Designing a minibinder against a CENP-V/GFA domain protein from Phlebiopsis gigantea

The surface this binder covered was a patch of strands, loops and short helical turns on a CENP-V/GFA domain-containing protein from Phlebiopsis gigantea. Every structure and outcome here was computed, and none was measured.

Target sequence: MASTQDPETKTYAGGCHCGRFRFTYPHAPFDDGQHDVCSCNCSICSKQGILWIYVPEDRFGFTRGGFDKLTSYNFNKKVISHYFCSTCGVACACIAGPMNVVAVNVRTLEGVELGNLKLKPFDGKSLP

Starting binder, 91 residues: GPLKLARKLYNFIKKQKEIDDDVMYEIVIRAHMYKKVPMHPSKKEAKEMIKLTEEMIKRLKEAKKKNPKYAKHFDSAIEKLEERLKELKSQ

Folding the sequences together gives this model.
Amino acid sequence: MASTQDPETKTYAGGCHCGRFRFTYPHAPFDDGQHDVCSCNCSICSKQGILWIYVPEDRFGFTRGGFDKLTSYNFNKKVISHYFCSTCGVACACIAGPMNVVAVNVRTLEGVELGNLKLKPFDGKSLP
Amino acid sequence: GPLKLARKLYNFIKKQKEIDDDVMYEIVIRAHMYKKVPMHPSKKEAKEMIKLTEEMIKRLKEAKKKNPKYAKHFDSAIEKLEERLKELKSQ
């Protein structure tokens, strides 16, 4: 029985710059140019230069700190909570309300070569 | 799990009486996340998710007719639901 229904996953590790927050999550390799990495053009994503990948909340885990210690920022719609480190300013993740999904800022991940990413635009700016 | 995500999105869409900027924003964001998050549902889960996703698409198409101000946003959400539906049916 070949397990083609269980795609190979890699454990990504990352965190903020000052080390107060560290986290891991499994995901199919997305830094080999074969998977879309989301590039949102909305104002906050543009200002922070964020690139998104999405994981189920129950597979995202802190090895240091937690969401309760990160500083949250909610603006306008309050649907999405942006979490950043108040010590070093790094934007770590965002959570879309009750979806049980974590969007992780790819720039926080170790060993990811940004030049190898396949970026796919998302037009967040045009949302009402 | 995957079925829980589908149920949460369905229930959110089902309960909307009026569509304003905040509701429309949330519909689009959640539909895109529903498509983008990796999912590996069982055959039983996928069968129920197909039913829910089809009903969500139907409701969004009806809401689009009533809310032409948001037509492009509805189209964006519907497209993502249709992409997920295709994936579920091909399992």

The binder's second helix lay across target Y54, V79, I80, M99, F122, L127 and P128. The following loop reached target P56 and V101, helix 1 met target M99 and N100, and helix 4 approached the target's C-terminal tail. Each variant was made from, and compared with, the best design so far, called the parent. Mutations always refer to the binder.

1. K36->S was predicted to improve binding. Serine kept the lysine's contact with target Y54, and binder H32 gained a hydrogen bond to that tyrosine, although binder K8 lost one to the backbone of target P98. The smaller side chain may have let the histidine settle against Y54. This variant became the parent.

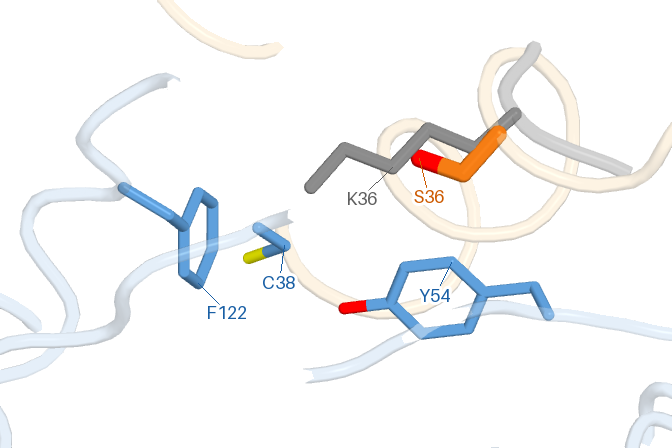
K36->S near target C38, Y54 and F122, with the old side chain in gray, the new one in orange and target residues in blue. Dashes in these pictures mark polar contacts in a single prediction; the text follows the consensus of the predictions, so the two can differ.

2. K86->A left predicted affinity essentially unchanged. Neither residue made a lasting target contact from this spot on helix 4, so trimming the lysine apparently cost nothing. The parent stayed.

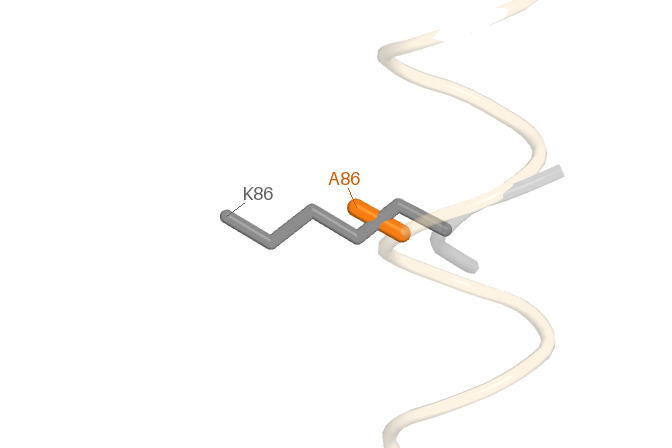
K86->A, with no target residue near enough to show.

3. E82->K ranked level with the parent and was not kept. This helix 4 position did not engage the target with either charge. Binder Y25 lost a contact with target N76, to no evident effect.

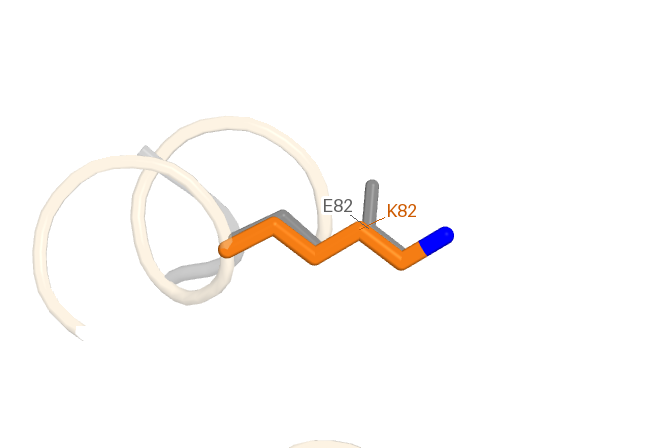
E82->K, with no target residue in range.

4. With Y34->F, predicted binding hardly moved. Both rings only grazed target M99 from helix 2, which suggested that the hydroxyl contributed little. The tyrosine was retained.

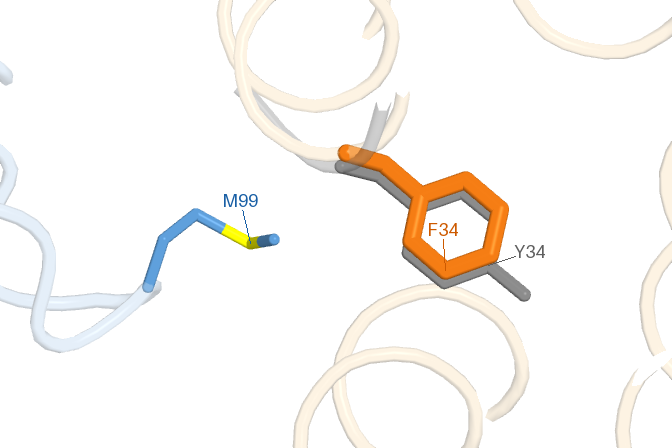
Y34->F beside target M99.

5. K86->E made no appreciable difference to the ranking. Glutamate, like lysine and alanine, found no steady partner on the target, so the position seemed indifferent to charge. The parent was unchanged.

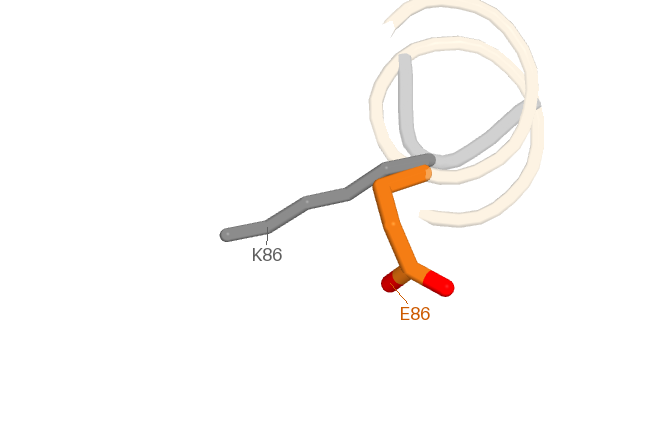
K86->E, with no target residues close by.

6. D21->E/E26->F was predicted to bind more weakly. On helix 2, position 21 still touched target P128 and position 26 still touched target V79. Those unchanged partners did not explain the loss, and neither mutation could be blamed from this pair alone. Both were dropped.

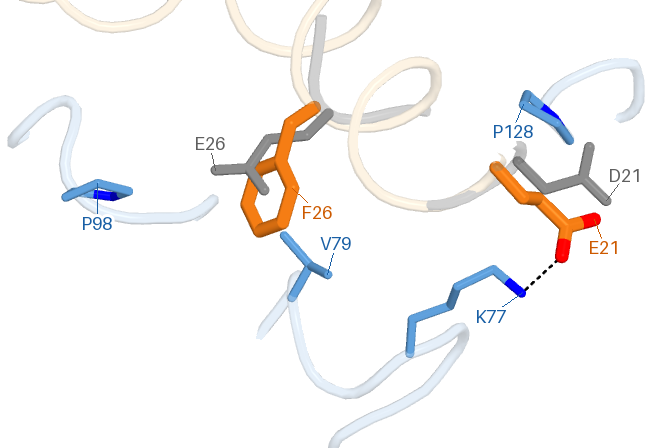
D21->E/E26->F with target K77, V79, P98 and P128.

7. D21->F/R30->Y ranked lower and was discarded. Phenylalanine kept the contact with target P128, tyrosine added target V79 to the arginine's P98 and M99, and binder K8 picked up M99. The extra packing brought no net benefit. Removing two charges from helix 2 may have carried a cost that the contacts did not show.

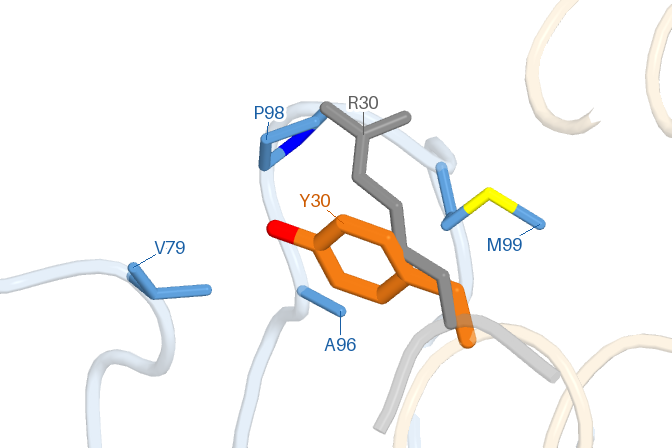
R30->Y, one of the two mutations, with target V79, A96, P98 and M99.

8. V37->E/H40->M sharply decreased predicted affinity. In the parent's loop, V37 had rested on target P56 and V101, while H40 had lain along target Q5, D6 and P7 and hydrogen-bonded to D6. The variant could not be placed reliably on the target, so its contacts were unknown. Forcing a carboxylate onto a nonpolar patch was a plausible cause, but the loss of the histidine could also have mattered. Neither mutation was kept.

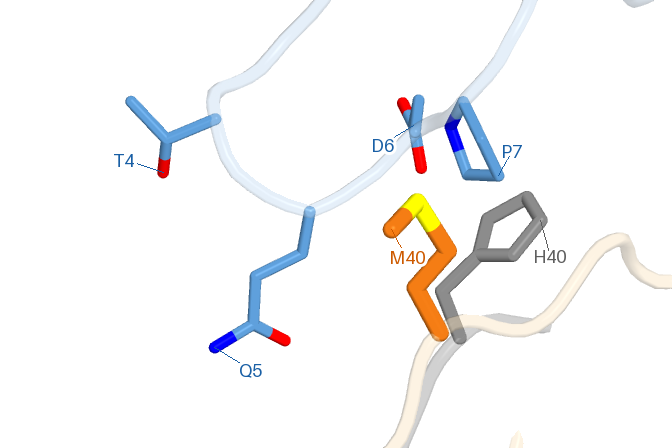
H40->M near target T4, Q5, D6 and P7, with the variant superimposed on the parent's pose.

9. D22->Q/E26->Y was predicted to impair binding. D22 had no stable contact in this parent, whereas glutamine touched target K77 and hydrogen-bonded to its backbone. Tyrosine bonded to that backbone too, while staying on target V79. Removing two negative charges near a target lysine perhaps outweighed the new bonds. The parent stood.

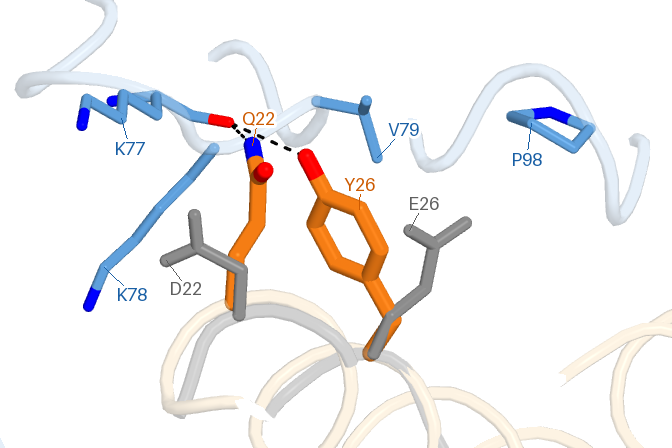
D22->Q/E26->Y with target K77, K78, V79 and P98.

10. K72->T ranked about the same as the parent, which stayed in place. The helix 4 lysine had formed a salt bridge with target D123, and threonine offered no replacement. Ion pairs exposed to water are often worth little, which may have been the case here.

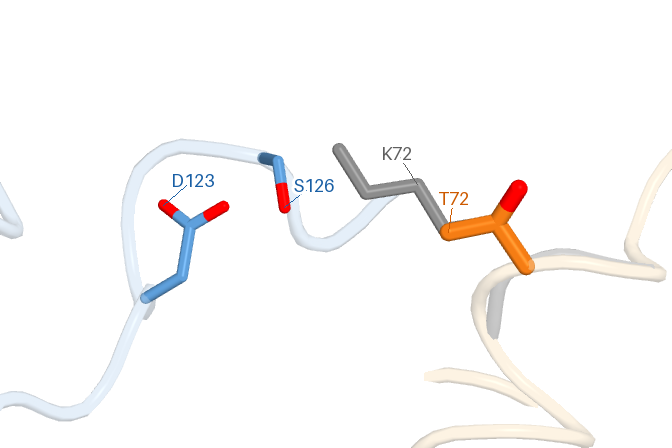
K72->T near target D123 and S126.

11. Predicted affinity decreased with M24->F/S36->D. Phenylalanine reached target L127 as well as P128, and aspartate remained against target Y54. Binder Y25 traded target N76 for K78, and binder H73 gained hydrogen bonds to target D123 and S126. However, binder I29 lost target L127, and binder H32 lost its hydrogen bond to Y54. Either the bulkier ring or the new charge could have disturbed helix 2, and both were dropped.

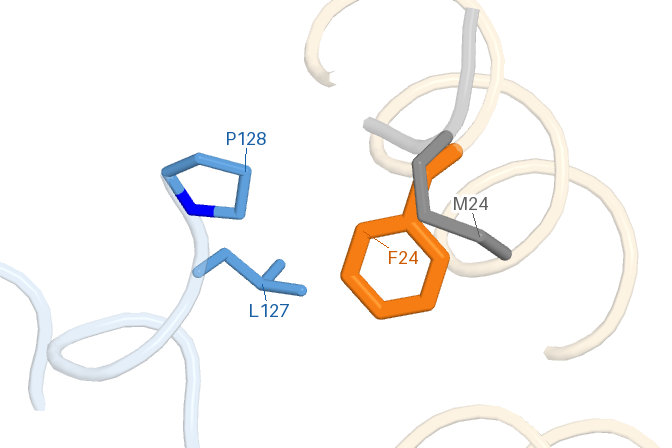
M24->F, one mutation of the pair, with target L127 and P128.

12. M33->L/S76->M was predicted to bind more tightly. In helix 2, leucine kept target Y54 and M99 and exchanged A96 for V101. In helix 4, serine had made no steady contact, but methionine reached target D123 and L127. Binder R30 lost target P98. A better nonpolar fit at either site could explain the gain, and the two were carried forward together as the new parent.

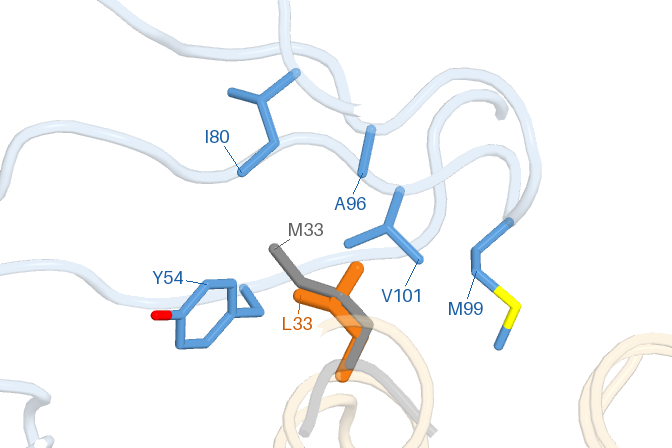
M33->L, one of the two mutations, among target Y54, I80, A96, M99 and V101.

13. M76->K ranked lower. Lysine formed a salt bridge with target D123 and a hydrogen bond to target S126, and binder R30 regained target P98, but the methionine's packing against target L127 was gone. Covering that leucine appeared to be worth more than the polar bonds, so methionine stayed.

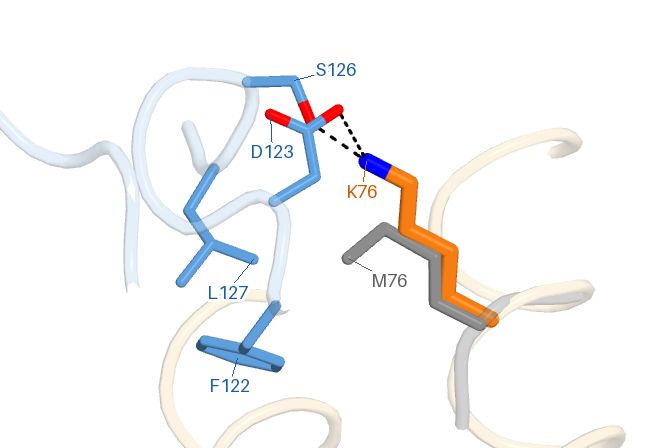
M76->K with target F122, D123, S126 and L127.

14. R30->Y by itself had no clear effect on predicted binding and was not adopted. Tyrosine kept target M99 and added P98. This pointed toward D21->F as the liability in variant 7, though only tentatively, since the parent had changed in between.

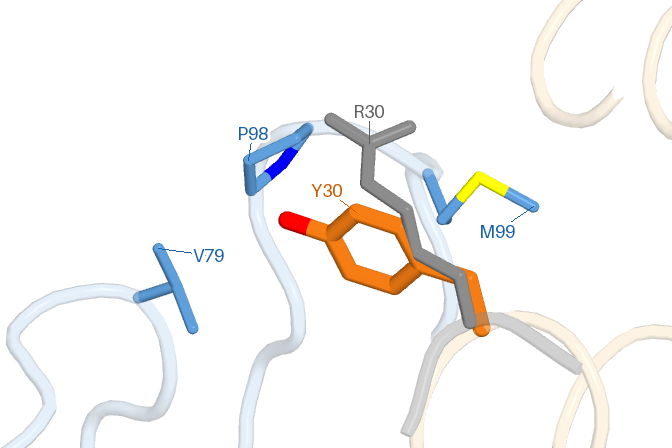
R30->Y with target V79, P98 and M99.

15. Y25->V was predicted to weaken binding. The tyrosine had spanned target V79 and L127, while valine touched K77, L127 and P128. Binder H40 gained target P7, but binder M24 lost target P128 and binder I29 lost target F122 and L127. The large ring probably helped seat its helix 2 neighbors, and it was retained.

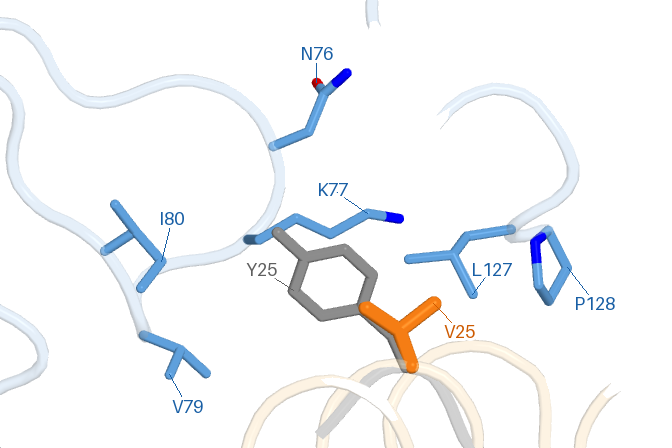
Y25->V with target N76, K77, V79, I80, L127 and P128.

16. E26->F alone decreased predicted affinity and was rejected. The ring touched target K77 as well as V79. Binder Y25 shifted from target V79 to I80, while binder R30 and H40 gained target P98 and P7, respectively. Every variant with an aromatic residue at 26 had now ranked lower, suggesting that a ring crowded this spot or that the negative charge near target K77 was useful.

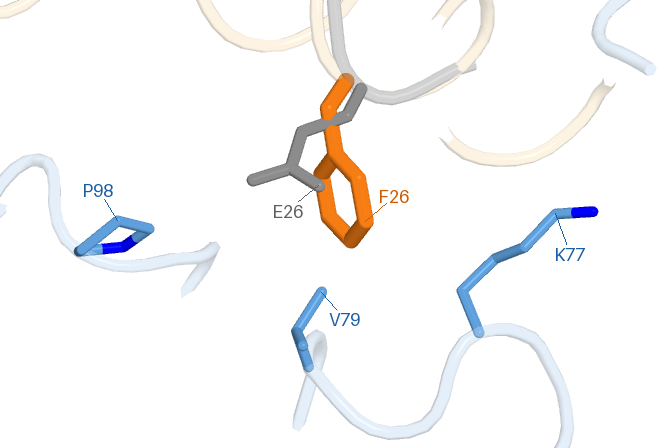
E26->F with target K77, V79 and P98.

17. H40->Y/R59->L ranked alongside the parent and did not replace it. The loop histidine had only brushed target D6 in this parent, and tyrosine rested on target P7. Position 59, in helix 3, had no persistent target contact before or after.

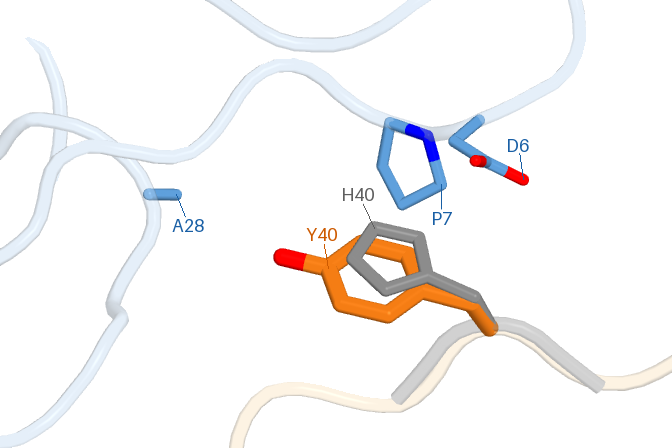
H40->Y, paired here with R59->L, near target D6, P7 and A28.

18. H40->Y/L52->E increased predicted affinity and was kept. This time the tyrosine packed against target D6 and T9, replacing the histidine's glancing contact, while position 52 in helix 3 stayed out of the interface. Since H40->Y had brought no gain alongside R59->L, it could not take sole credit. The glutamate may have acted indirectly, through the binder's fold or charge, but the contacts did not settle this.

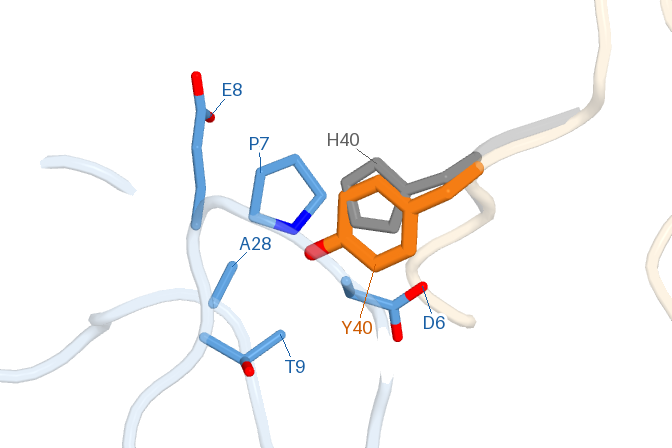
H40->Y, paired here with L52->E, near target D6, P7, E8, T9 and A28.

Variant 18 was the best design overall, carrying M33->L/K36->S/H40->Y/L52->E/S76->M. It ranked far higher than the starting binder, and its interface was predicted with confidence.

Final binder: GPLKLARKLYNFIKKQKEIDDDVMYEIVIRAHLYKSVPMYPSKKEAKEMIKETEEMIKRLKEAKKKNPKYAKHFDMAIEKLEERLKELKSQ

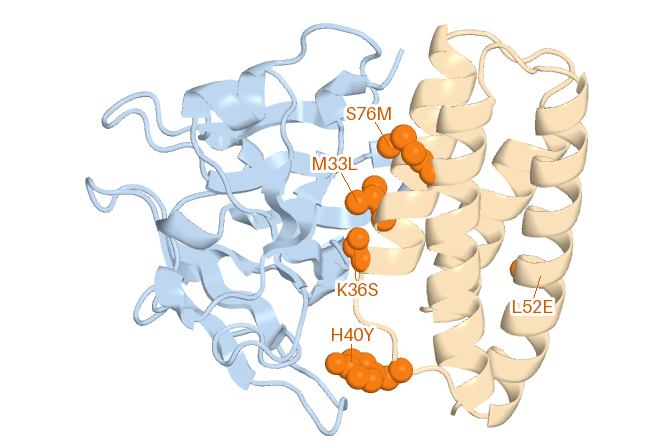
The final complex, with the target in pale blue, the binder in pale orange and side chains that differ from the start as orange spheres.

For this target, the predictions favored a largely nonpolar contact strip along helix 2. A large aromatic residue at binder position 25, together with M24, V28 and I29, covered target V79, I80, F122, L127 and P128, and a long nonpolar residue at 76 added to the packing on L127. Further along, the best design placed binder L33 against target Y54, M99 and V101, and binder V37 against target P56 and V101. A small neutral residue at 36 was preferred, with binder H32 hydrogen-bonding to target Y54.

At the edges, the predictions favored keeping glutamate at binder position 26, and supported tyrosine at 40 in combination with E52. The acids at 21 and 22 and the valine at 37 were changed only in pairs that ranked lower, so they seemed safest left alone. Binder positions 30, 34, 72, 82 and 86 tolerated the substitutions tried singly. The changes to avoid were a ring at 26, shrinking 25 to valine, trading the nonpolar packing at 76 for a salt bridge and, less certainly, putting an acid at 36 or 37.